# Reviewing a minibinder for a Crenothrix polyspora transglycosylase

The surface under the binder is a mostly helical face of a transglycosylase SLT domain-containing protein from Crenothrix polyspora, with aromatic side chains at its center and charged ones around the rim. All structures and outcomes here are computed, and none has been tested by experiment.

Target sequence: MNRLSIVKTLLLAIIVGHTAPLYAFVPSGYQWVARQSQVPEHYFYGIALNESGKRLANKDYRPWPWTLNVEGKAYFYPTRKACHRALTGFLGQGKTIIDIGLMQVNWHYHHDKLGNPWQALDPYFNLHVGARILRHEYDKTHDWFQAVGRYHSPGQLSGQKQRATNYANNVFKRLARLRQRS

Starting binder, 71 residues: MTAEEKYEELLEELGVPRPTMRAKNSSSSPDSDSDDELVLVYSRPVSEEAQERIDAALLAFLDDPDDRPAR

The predicted pose of the binder on its target:
Amino acid sequence: MNRLSIVKTLLLAIIVGHTAPLYAFVPSGYQWVARQSQVPEHYFYGIALNESGKRLANKDYRPWPWTLNVEGKAYFYPTRKACHRALTGFLGQGKTIIDIGLMQVNWHYHHDKLGNPWQALDPYFNLHVGARILRHEYDKTHDWFQAVGRYHSPGQLSGQKQRATNYANNVFKRLARLRQRS
Amino acid sequence: MTAEEKYEELLEELGVPRPTMRAKNSSSSPDSDSDDELVLVYSRPVSEEAQERIDAALLAFLDDPDDRPAR
Repeated sequence: MNRLSIVKTLLLAIIVGHTAPLYAFVPSGYQWVARQSQVPEHYFYGIALNESGKRLANKDYRPWPWTLNVEGKAYFYPTRKACHRALTGFLGQGKTIIDIGLMQVNWHYHHDKLGNPWQALDPYFNLHVGARILRHEYDKTHDWFQAVGRYHSPGQLSGQKQRATNYANNVFKRLARLRQRS
Repeated sequence: MTAEEKYEELLEELGVPRPTMRAKNSSSSPDSDSDDELVLVYSRPVSEEAQERIDAALLAFLDDPDDRPAR
């Protein structure tokens, strides 16, 4: 009786275990924002990692909110205040091609969505802006691979399309590695 | 207590509801022409000190390693 009951219980557990979610590596907060903007959480988190990923002292690799990319050069700051001071300094120098925050939202192209430098750095706001940009690209293409690539390079020129494809390939490779390890 | 619960408890302590994302030009039906300005709206002003506490708690929630992948 006991041995037969234990075996049946283990078989049920094994069968149920085969239906576990495939994307458990996505942190809870990214799941929450992705759900509200109707984007796949793993593509959303994969973009954030590609855009603002930083190796931390504890060896974690995670998106970093106090991140600027100014004309192709990456800058990481320890605090929002420090990042904001740098951002306003660069803008005061007339530099407007700046990617900001967790999702690296470009100031030049998305200024009207970002409002002001302090707001653009808010982690909650920046994530939602990025998620809506990604959703908008999906609504145009109805293809998540294209939407991910167009998040980075939305243009129609052949070079811009190649950069979009390369970017999407990089994100998908990262997701494949994370999924294997989880 | 989870990082999300700590974040929410801090907002309650400060009397600040979770920020609302508001479309600048909402319409009676959602459509592809809705090129809305995304506005972060707080129900109350916050001090710089309170904002720093909120940012730290929010980042802890966002980065909660519930089932983080192996490095």

Initially, the binder's strand residues M21, L38 and L40 cover target F125 and its neighbors. Its second helix lays L58, L59 and L62 around target P123, while E48, D55 and D63 form salt bridges with target K81, R80 and R62, respectively. Swaps always refer to binder residues.

## 1. L38M, Y42F, E48F

There is reason to expect that L38M, Y42F and E48F leave binding about the same, so they are not kept. M38 retains only target R132 among leucine's partners. F42 loses the hydrogen bond to target D122, and F48 the salt bridge to K81. New ring contacts with target F125 and W118 may compensate.

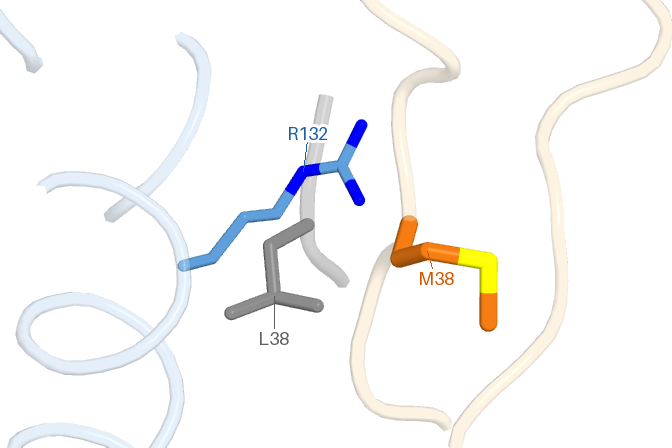
L38M beside target R132, with the old binder laid onto the new pose, the old side chain gray, the new orange and target residues blue. Here and below, any dashes link polar atoms that lie close in one sampled model; only those that persist from model to model count as bonds in the text.

## 2. E48G, L59F, L62Y, R71F

For E48G, L59F, L62Y and R71F, the prediction is strongly unfavorable. The binder finds no reliable placement, so its new contacts are unknown. Rings at 59 and 62 may crowd the area around target P123, but the swaps cannot be judged separately. All are dropped.

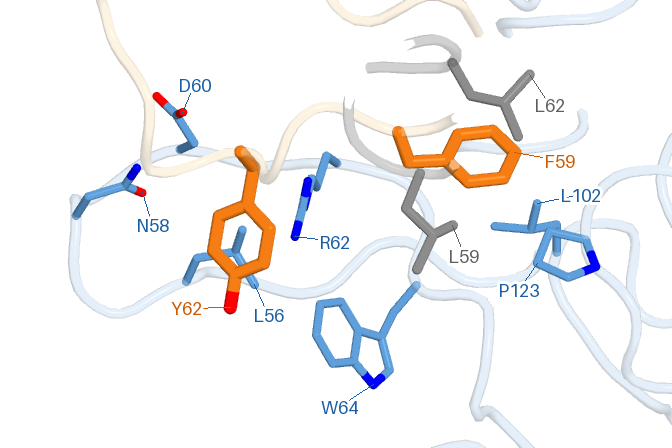
L62Y and L59F laid onto the earlier design's pose, near target R62, L102 and P123.

## 3. L59I, P69D

Applied to the starting design, L59I and P69D favor predicted binding, and both carry forward. In the second helix, I59 still meets target P65 and W66 but gives up P123. Loop position 69 has no lasting contact before or after. The contacts do not explain the gain.

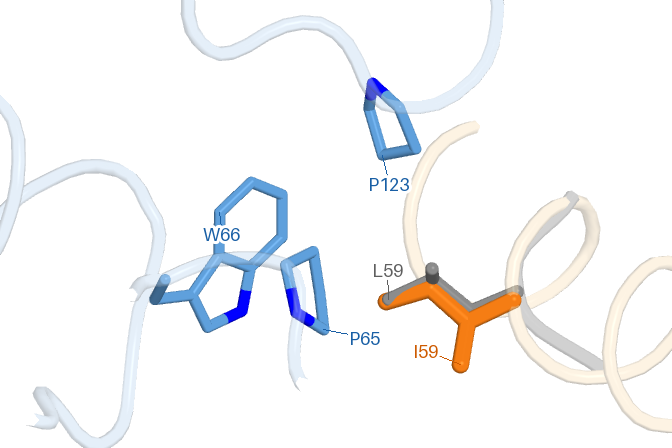
L59I beside target P65, W66 and P123.

## 4. D55E, F61Y, D66S

Adding D55E, F61Y and D66S should weaken predicted binding, so they are discarded. The longer E55 keeps the salt bridge to target R80, and Y61 gains a backbone hydrogen bond with G29. S66 loses a faint contact with target S28. Elsewhere, binder D64 loses its backbone bond to S28 and M21 leaves target Y124, losses that may outweigh the gains.

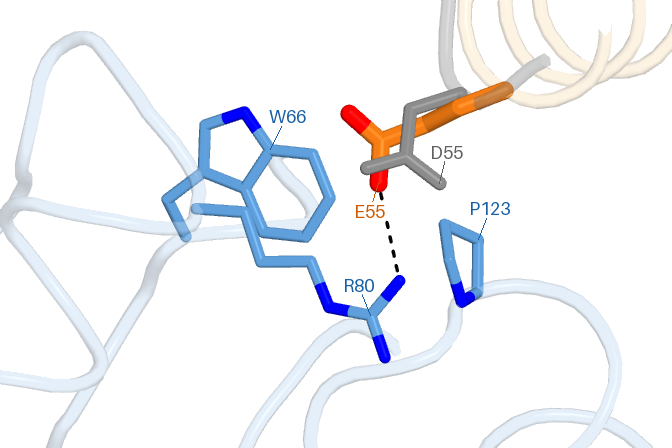
D55E near target W66, R80 and P123.

## 5. D35N, D36G, L62M

There is reason to expect that D35N, D36G and L62M weaken binding, and none is retained. Both loop positions gain backbone hydrogen bonds to target R132, while M62 meets G29 and L127 as leucine does. Nothing here clearly accounts for the decline, though flexible methionine may fit less snugly.

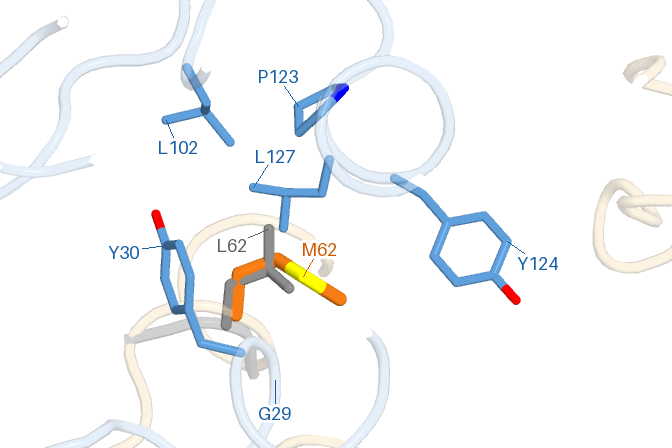
L62M among target G29, Y30, P123 and L127.

## 6. F61W, D63N, D67G, R68S

The computed verdict on F61W, D63N, D67G and R68S is favorable, and all four join the best design so far. Where phenylalanine meets target G29, tryptophan also reaches W32 and hydrogen-bonds to S28. N63 turns a glancing contact with target R62 into packing and a backbone hydrogen bond. Positions 67 and 68 stay clear of the target. The broad indole ring and its hydrogen-bond donor plausibly help, but no swap is isolated.

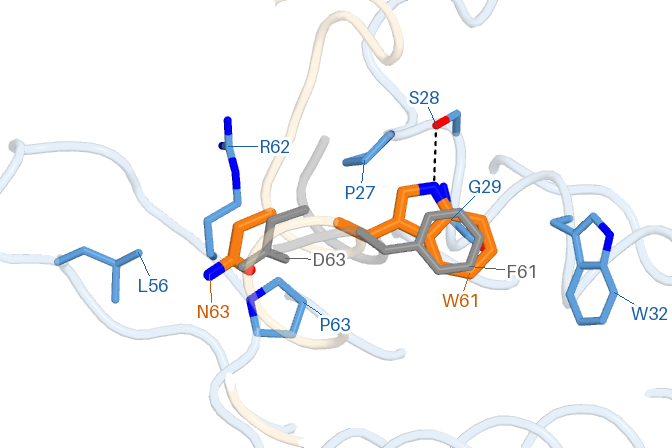
F61W and D63N near target S28, G29, W32 and R62.

## 7. S34P, A70G

Applied to the best design so far, S34P and A70G are about neutral for predicted binding and are left out. Neither loop position has a steady partner beforehand, and afterward P34 only grazes target R132.

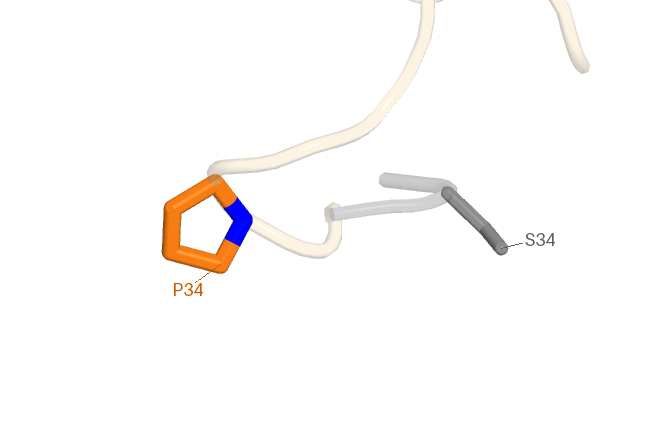
S34P, with the old binder laid onto the new pose and no target residue close enough to draw.

## 8. Y7F, D55N, L58N

Adding Y7F, D55N and L58N should make predicted binding much weaker, and they are dropped. No dependable pose emerges. Y7 only brushes target Y124 beforehand, so the second-helix swaps are likelier causes. N55 lacks the charge that pairs with target R80, and N58 puts a polar amide where leucine covers P123 and Y124.

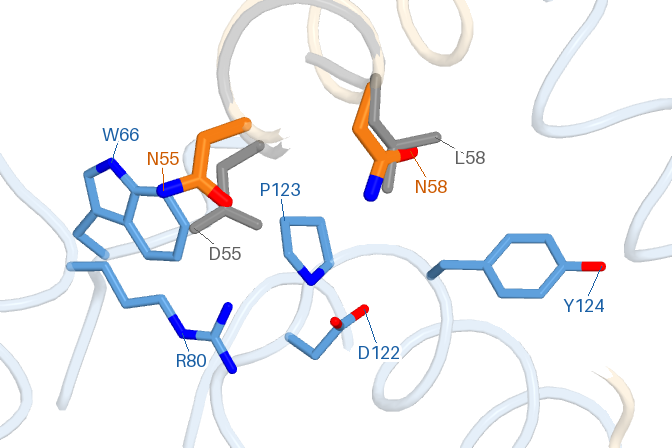
D55N and L58N near target W66, R80, P123 and Y124.

## 9. M21V, P30I, P65T

There is reason to expect that M21V, P30I and P65T make binding much stronger, and all are kept. Valine, well suited to a strand, adds target Y124 to methionine's contacts with F125 and H128. T65 settles against target P27, which proline only skims, while position 30 remains unengaged. Binder L38 gains a backbone hydrogen bond with target K113, although Y42 loses its bond to D122. Better seating of the strands may explain the gain.

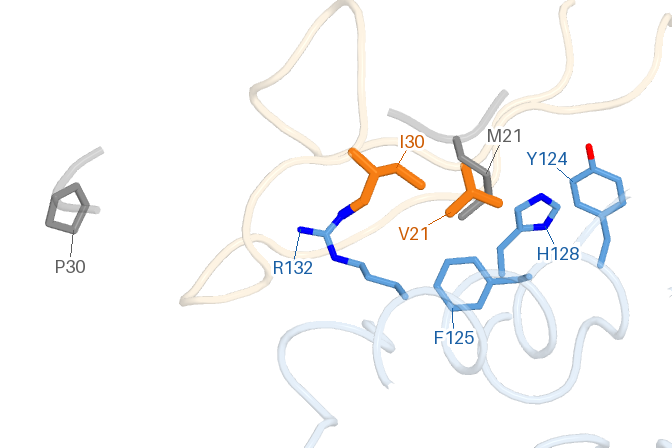
M21V and P30I, with target Y124, F125, H128 and R132.

## 10. L40T, E48R

For L40T and E48R, the predicted effect is strongly unfavorable, so neither stays. Strand residue L40 lies against target Q119, D122, Y124 and F125, with a backbone hydrogen bond to Q119. Smaller, polar threonine hardly reaches them. R48 trades the salt bridge with target K81 for contact with W118. Since trial 1 loses that bridge without overall harm, position 40 is the stronger suspect.

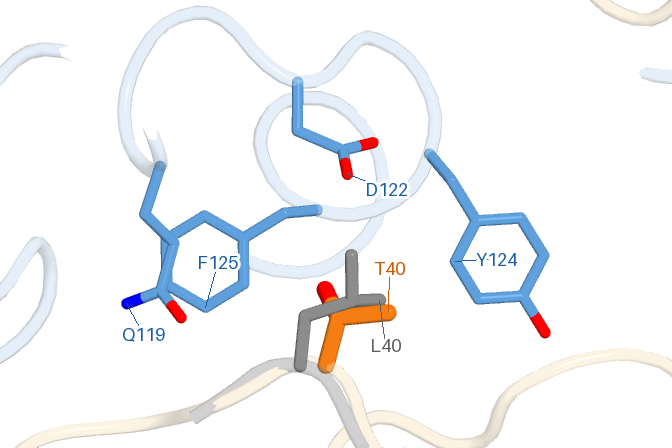
L40T beside target Q119, D122, Y124 and F125.

## 11. D31N, V39L, L40I

Applied to the best design so far, D31N, V39L and L40I strongly disfavor predicted binding and are set aside. N31 loses a marginal contact with target R132, and position 39 stays peripheral. I40 keeps its bond to target Q119 but misses Y124, and binder L38 loses its backbone bond with K113. Isoleucine, like threonine, branches near the backbone, so leucine's shape may matter as well as its hydrophobicity.

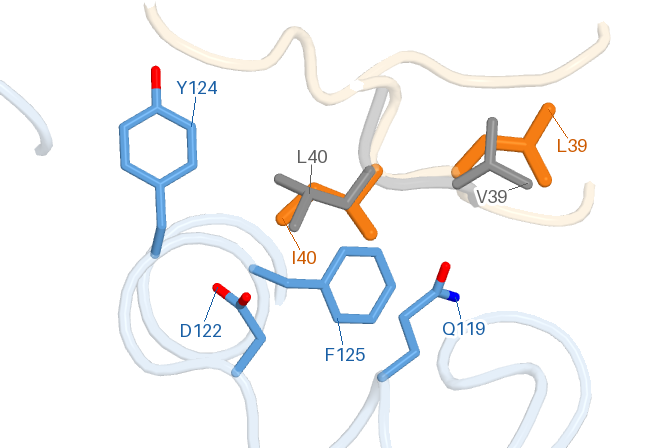
L40I and V39L near target Q119, D122, Y124 and F125.

## 12. S32D, S34P, A70G

Adding S32D, S34P and A70G should leave predicted binding about level, so they are not adopted. D32 replaces a backbone hydrogen bond to target R132 with a salt bridge. Position 34, previously free, touches target H136 and bonds to K113 through the backbone, while G70 stays free. Binder D69 loses a salt bridge to target R62, perhaps offsetting these gains.

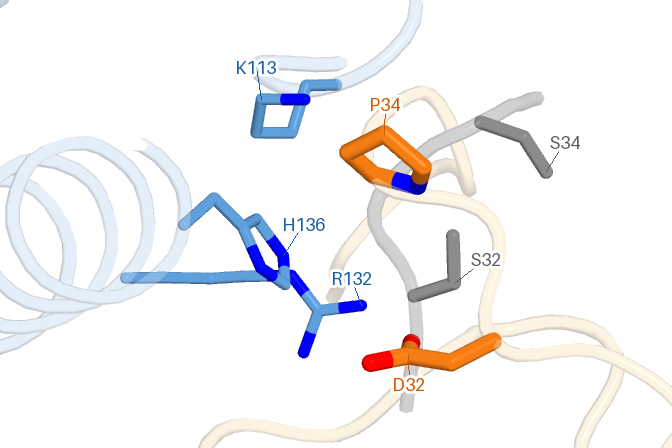
S34P and S32D near target K113, R132 and H136.

## 13. R18F, I30F, L62A

There is reason to expect that R18F, I30F and L62A make binding much weaker, and they are discarded. Position 18 moves from target W32 to Y124, and 30 still has no partner. Alanine gains a backbone bond with target G29 but loses leucine's packing against G29, Y30 and L127, probably leaving a hollow. Binder T65 and S68 also lose hold of target P27 and A24.

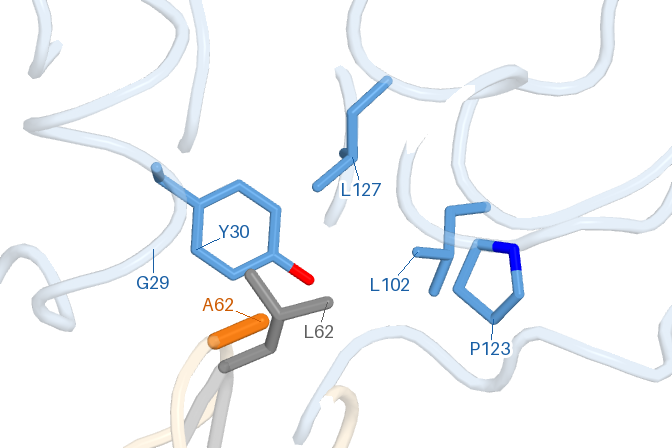
L62A among target G29, Y30, P123 and L127.

## 14. P19I, W61Y, N63D, T65L

The prediction for P19I, W61Y, N63D and T65L is strongly unfavorable, and none carries forward. The binder takes a different pose. Position 19 leaves target Y124 for the area around F76 and Y77. Y61 loses tryptophan's partners and only grazes target W66, while L65 moves from P27 to P123. D63 forms a salt bridge with target R62, evidently too little to compensate. Any of these swaps could drive the rearrangement.

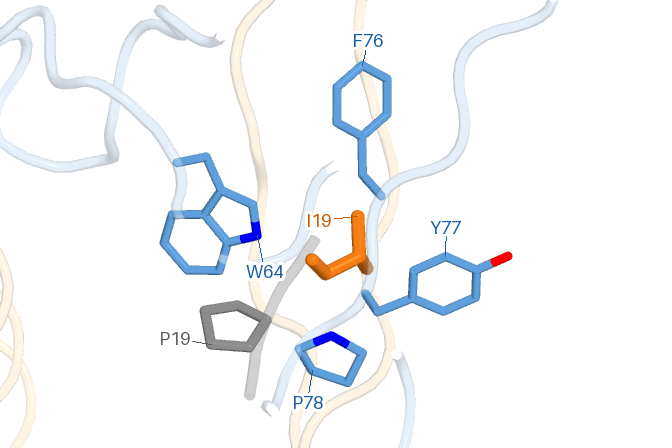
P19I near target W64, F76, Y77 and P78, with the old binder laid onto the new pose.

## 15. S26P, A70G

Applied to the best design so far, S26P and A70G make little difference to predicted binding and are left out. Both loop positions begin without steady partners, and the only addition is a faint touch between G70 and target R181.

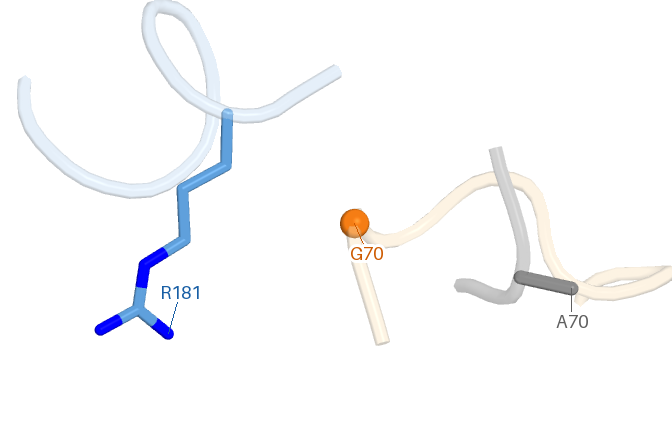
A70G near target R181, with the old binder laid onto the new pose.

## 16. E37D, L38K, L40I

Adding E37D, L38K and L40I should make predicted binding much weaker, so they are dropped. The pose shifts, and the shorter D37 loses target G115. K38 gives up leucine's contacts with target K113, Q119 and F125 and brings a positive charge beside R132, where neutral methionine is tolerated in trial 1. I40 slides to target F125 and H128, losing Q119, D122 and Y124. Repulsion and poorer strand packing may both contribute.

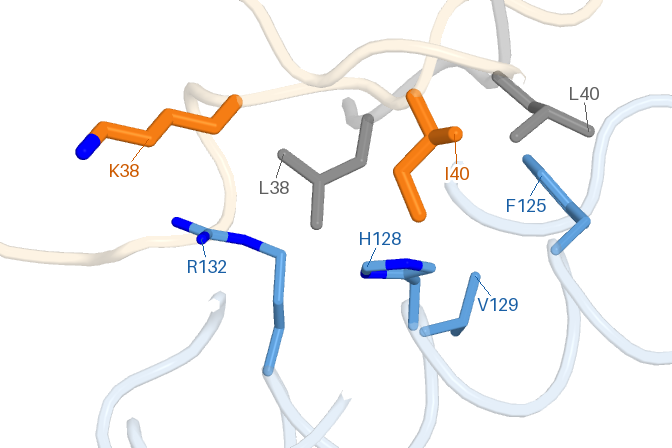
L38K and L40I near target F125, H128, V129 and R132, with the old binder laid onto the new pose.

## What the target wants from a binder

The best design overall comes from trial 9 and includes the swaps from trials 3 and 6. Its modelled interface is confident, and its predicted binding is far better than at the start.

Final binder: MTAEEKYEELLEELGVPRPTVRAKNSSSSIDSDSDDELVLVYSRPVSEEAQERIDAALIAWLNDTDGSDAR

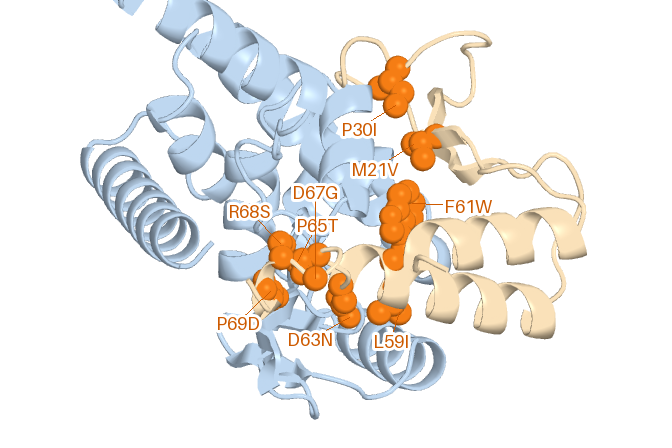
The final complex, with the target pale blue, the binder pale orange and side chains that differ from the start as orange spheres.

The predictions favor nonpolar cover over target Y124 and F125, supplied by binder P19, V21, L38 and L40, with backbone hydrogen bonds to target K113, Q119 and Y124. On the binder's second helix, they favor L58 against target P123 and Y124, I59 against P65 and W66, W61 against S28, G29 and W32, and L62 against Y30 and L127. At the rim, they favor keeping binder D55 opposite target R80, while the acid at binder 48 seems more negotiable.

Every trial replacing binder L40 or L62 is predicted to do worse, so both are best preserved. The predictions also caution against a positive charge at 38, a polar residue at 58 and tyrosine at 61, and show little return from changing loop positions 26, 32, 34 and 70. Because the swaps come in groups, each single-position preference remains an inference.